An aspartate on a loop of the target, a putative metal-dependent hydrolase (H131_17616), lay against the arginine-rich third helix of a 74-residue minibinder.

Target sequence: MNDIRYPIGQFRFPEVTTAQQVREWMEDIRLLPRQLAETLGGASEQSLAKSYRENGWTVSQLVHHIADSHMNSYIRFKLALTEDTPTIKPYNEEDWARLPDCEVPVATSYKMIESLHERWVYLLTSLTEQQLQRAFNHPDSGLMTLVKALALYAWHGKHHLAHIQNALSN

Starting binder: VSDFSDEDDELNAELLSAFSALLAEAEDDDSEERERLAEALGRFLIERAEGNSKLRRKLRRVAAAHGLVIVFPP

That aspartate was D140. Beyond the helix, the binder's C-terminal tail ran past target F11, L152 and W155 and ended near target Y52 and W57. Every structure and every effect on binding described here was computed, and none was measured. Each design was made from the best so far, the incumbent, and compared with it.

## Design 1: V71T

V71T — predicted call: worse. In the binder's tail, V71 had rested against target W155 while its backbone hydrogen-bonded to target Y6. With threonine, no reliable complex emerged. Threonine keeps the shape of valine but swaps a methyl for a hydroxyl, so the position probably needed a nonpolar surface against the tryptophan.

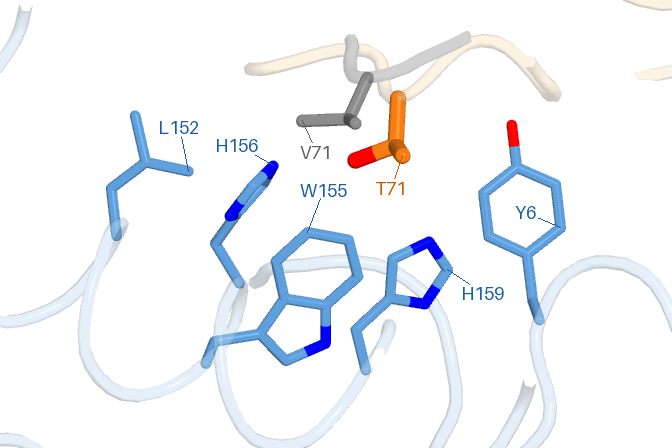
V71T laid onto the earlier pose near target Y6, L152 and W155, with the old side chain gray, the new one orange and target residues blue. Throughout, dashed lines are the polar contacts of just the one model drawn; the text counts only contacts that most of the models share.

## Design 2: R36E/L37F

Carrying R36E/L37F, the binder formed a predicted interaction weaker than the incumbent's. Neither position, both in its second helix, had held a consistent contact with the target, yet the variant could not be placed with any certainty. The contacts did not explain this, and the two mutations were never separated.

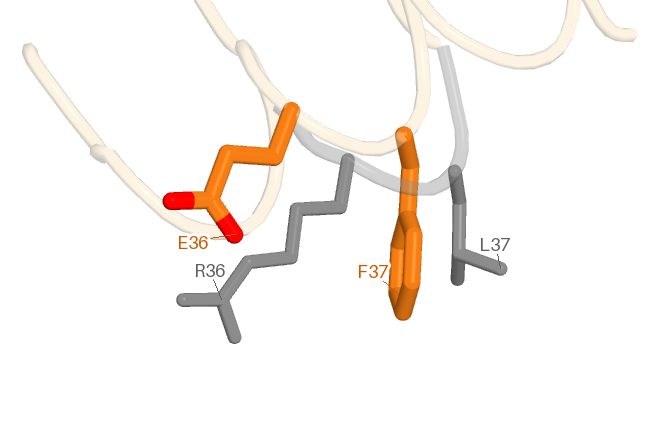
R36E/L37F, with no target residue close enough to draw.

## Design 3: S53Y

With S53Y, predicted recognition of the target improved. The serine, in the binder's third helix, had hydrogen-bonded to target N92. Tyrosine lay against that residue instead, and binder R57 gained a salt bridge to target D140. The broad ring may have covered this loop better than a small hydroxyl could and helped seat the helix. S53Y was carried forward.

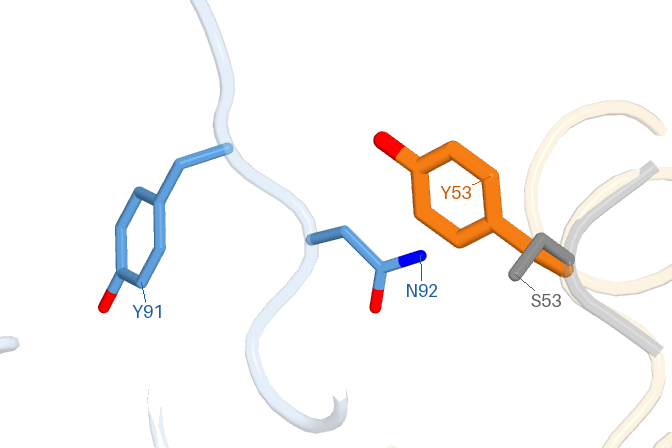
S53Y beside target Y91 and N92.

## Design 4: E47R/R61H

For the binder carrying E47R/R61H, the modelled association was strongly disfavored relative to the incumbent. E47, in the second helix, had only grazed target R5, whereas R61, in the third, had lain against target D140 and formed a salt bridge with it. The variant had no dependable binding mode. Histidine is shorter than arginine and mostly neutral, so losing that bridge was a plausible cause, though this pair alone could not establish it.

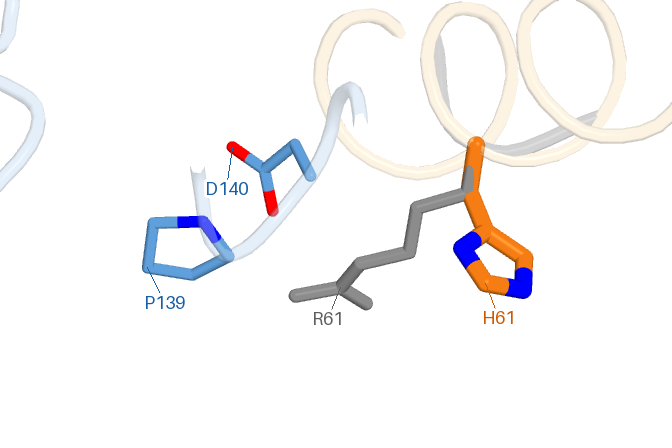
R61H laid onto the earlier pose, with target P139 and D140.

## Design 5: P73R

Incorporating P73R sharply reduced predicted affinity. The proline, next to the end of the binder's tail, had sat against target R5, and without it no credible pose was found. Arginine would bring a positive charge toward another arginine and also loosen a backbone that proline had restrained. Either could have unsettled the tail.

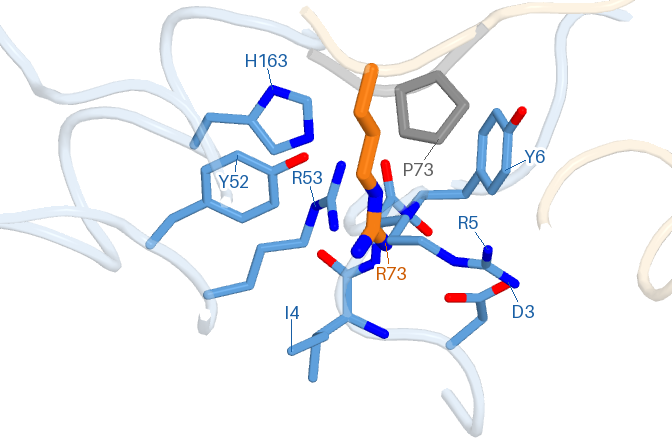
P73R laid onto the earlier pose, near target R5, Y6, Y52 and R53.

## Design 6: I46M

I46M left the design a weaker binder in the prediction. From the second helix, isoleucine had brushed target R5, Y6 and Q10, while methionine made firmer contact with Y6. The contacts therefore did not account for the loss, although a flexible side chain may have supported the binder's own packing less well than a branched one.

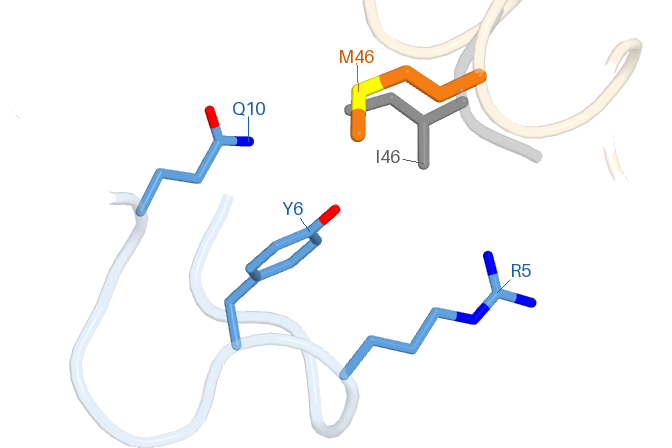
I46M near target R5, Y6 and Q10.

## Design 7: R43D

R43D — predicted call: better. The arginine, in the binder's second helix, had made only glancing contact with target D3 and Q10, and the aspartate was similarly loose against target R5 and Q10. No salt bridge appeared in this model. The gain may have come from replacing a positive charge with a negative one in the neighborhood of R5. R43D joined S53Y in the incumbent.

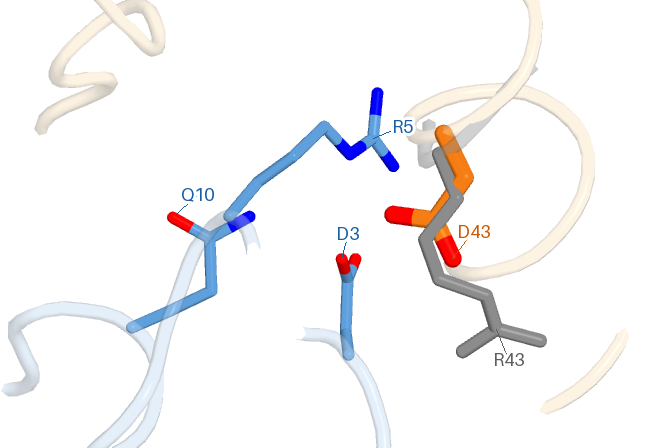
R43D near target D3, R5 and Q10.

## Design 8: R60W

Carrying R60W, the binder formed a modelled interaction far weaker than the incumbent's. R60, in the third helix, had leaned on target D140. Tryptophan still touched that residue, but the binder shifted on the target. A rigid, uncharged ring probably fitted this acidic surface less well than a flexible, positive side chain.

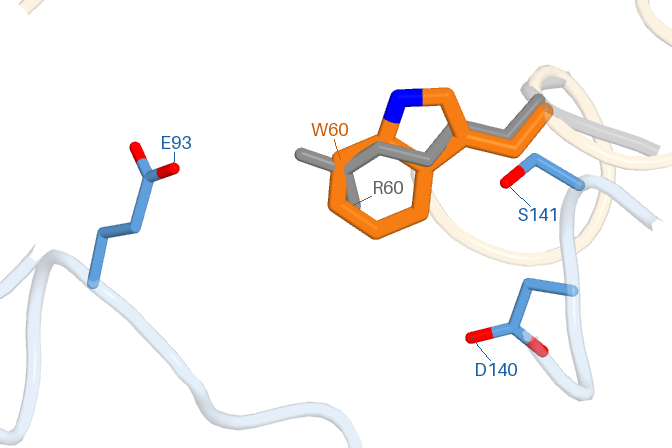
R60W among target E93, D140 and S141.

## Design 9: V69T

With V69T, predicted recognition continued essentially unaltered. The valine, in the binder's tail, had contacted target F11 and L152. Threonine kept F11 and traded L152 for a hydrogen bond to target K148, while binder R60 picked up contact with target S141. Here the hydroxyl found a partner, which may explain why the substitution that hurt at position 71 was tolerated. The incumbent kept valine.

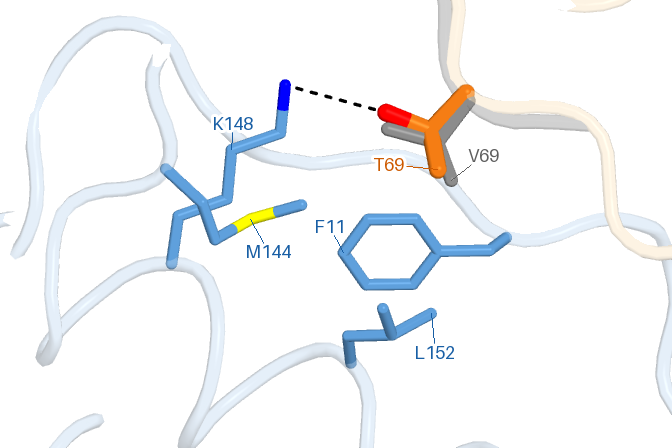
V69T beside target F11, K148 and L152.

## Design 10: R57D/P74A

For the binder carrying R57D/P74A, the computed association was heavily disfavored. In the third helix, R57's salt bridge to target D140 gave way to two acids close together. At the C-terminus, proline had nestled among target Y52, W57, L62, H160 and H163. Alanine retained the backbone hydrogen bonds to target Y52 and R53 but packed only against W57. Binder Y53 also lost a contact that it made with target Y91 in the incumbent. Charge repulsion and lost packing were both plausible causes, and neither was isolated.

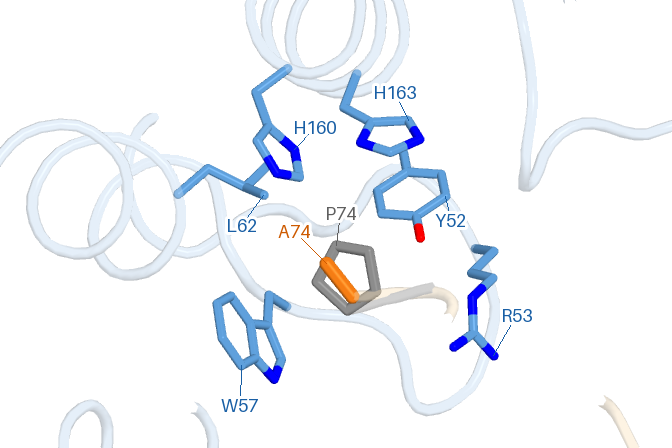
P74A among target Y52, R53, W57, L62, H160 and H163.

## Design 11: A64L

Incorporating A64L greatly reduced expected affinity. The alanine, in the binder's third helix, had fitted against target S141, and the leucine variant gave no trustworthy complex. The helix probably approached this loop too closely to admit a larger side chain.

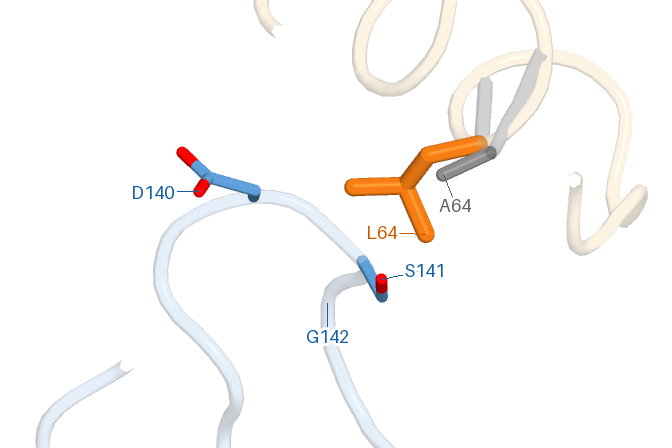
A64L beside target D140, S141 and G142.

## Design 12: G51T

G51T left the design a weaker predicted binder. The glycine, in the loop before the third helix, had just reached target E94, whereas threonine had no lasting target contact. Binder E50 gained a salt bridge to target R5, but binder Y53 came away from target Y91. Glycine allows backbone angles that threonine resists, so the turn may have been distorted.

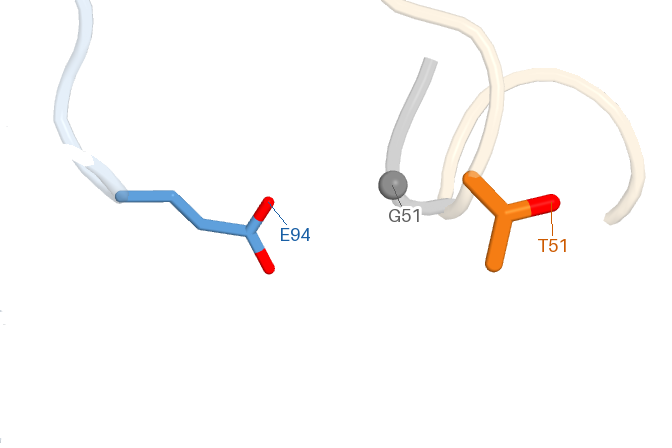
G51T near target E94.

## Design 13: Y53Q

Y53Q — predicted call: worse. The binder's tyrosine had covered target Y91 and N92, while glutamine only skimmed N92. The salt bridge from binder R57 to target D140 disappeared, and a new hydrogen bond from binder D43 to target Q10 did not compensate. With both serine and glutamine ranking below tyrosine, this position appeared to benefit from a broad aromatic surface.

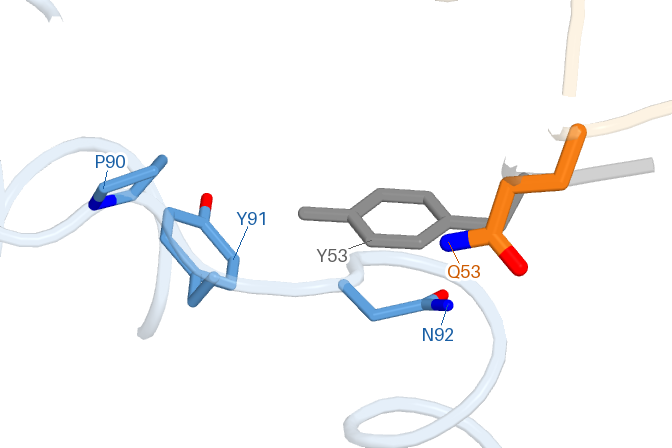
Y53Q beside target P90, Y91 and N92.

## Design 14: E47R

Carrying E47R alone, the binder formed a predicted interaction that roughly matched the incumbent's. Glutamate had scarcely met target R5, and arginine lay against it despite their like charges. Binder D43 formed a salt bridge with R5 while nearing target D3, and binder Y53 lost target Y91. These changes may have balanced out, and E47R was not kept. The result pointed to R61H as the likelier culprit in design 4, although the incumbent had since acquired R43D.

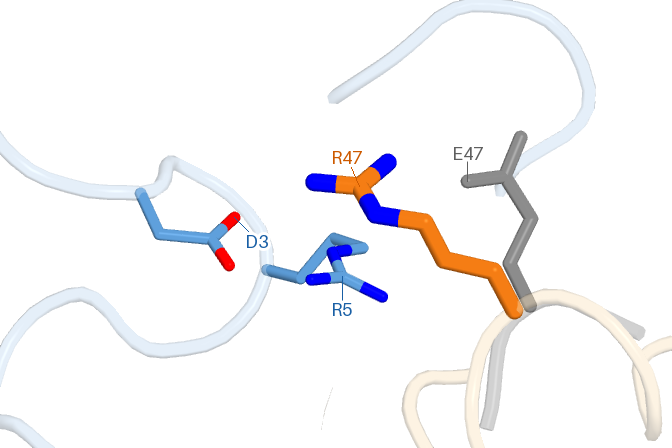
E47R near target D3 and R5.

## Design 15: E50M/P74H

With E50M/P74H, predicted recognition improved. In the binder's loop, methionine gave up E50's salt bridge to target R53 and only lightly touched R53 and target E94. At the C-terminus, histidine left the proline's contacts with target Y52, R53, L62, H160 and H163. It stayed against target W57, added a backbone hydrogen bond there, and reached target E93 and E94, hydrogen-bonding to E93.

Binder D43 and E47 both formed salt bridges with target R5, though D43 also sat near the like charge of target D3. A polar ring plausibly suited the acidic patch, but neither mutation was tested alone, so the gain belonged to the pair. Both were carried forward.

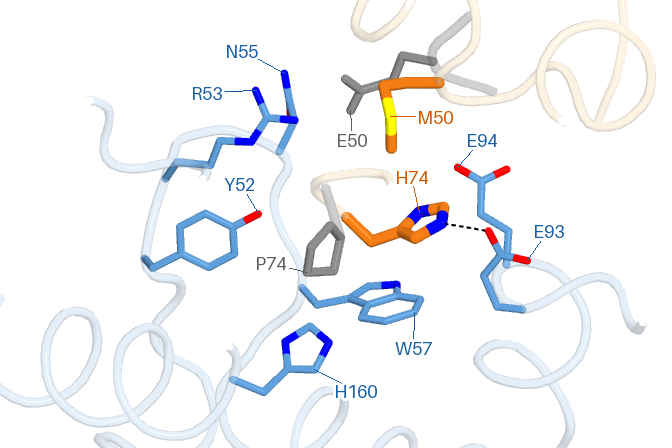
E50M/P74H near target Y52, R53, W57, E93 and E94.

## Design 16: D43V

For the binder carrying D43V, the modelled association was disfavored relative to the incumbent. Valine made only faint contact with target D3 and R5, removing both the repulsion from the first and the salt bridge to the second. Binder P73 also lost contact with target R53. Since aspartate outranked both arginine and valine here, attraction to R5 seemed to outweigh the nearby acid.

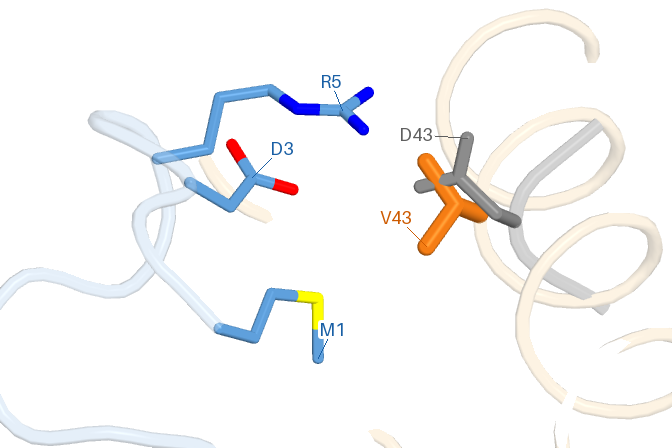
D43V near target M1, D3 and R5.

## What the predictions favored

The best design overall was design 15, which carried R43D/E50M/S53Y/P74H. It had a well-defined modelled interface and was predicted to bind far better than the start.

Final binder: VSDFSDEDDELNAELLSAFSALLAEAEDDDSEERERLAEALGDFLIERAMGNYKLRRKLRRVAAAHGLVIVFPH

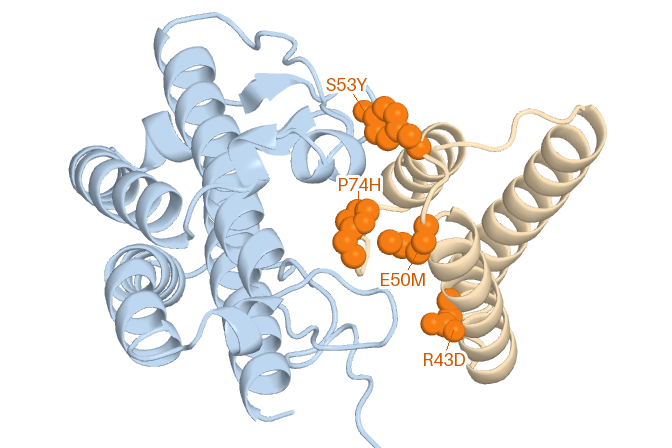
The whole final complex, with the target pale blue, the binder pale orange and the side chains that differ from the start as orange spheres.

On the binder's third helix, the predictions favored long, positive side chains facing the target's acids. R57 and R61 formed salt bridges with target D140, R60 with target E93, and R56, which was never varied, with target E93 and E94. The same helix did best with tyrosine at 53, over target Y91 and N92, and a small alanine at 64, against target S141. Near target R5, an acid was preferred at binder position 43, while 47 tolerated either charge.

In the tail, the predictions favored nonpolar V71 against target W155 and proline at 73 against target R5, Y6 and R53. Position 69 accepted valine or threonine beside target F11. Histidine at 74, against target W57 and E93, was supported only together with M50.

The changes to avoid, by these predictions, were added bulk at binder position 64, tryptophan at 60, arginine at 73, a hydroxyl at 71, and threonine or methionine in place of G51 or I46, respectively. Removing the positive charge at 57 or 61 also looked costly, though that evidence came only from paired mutations.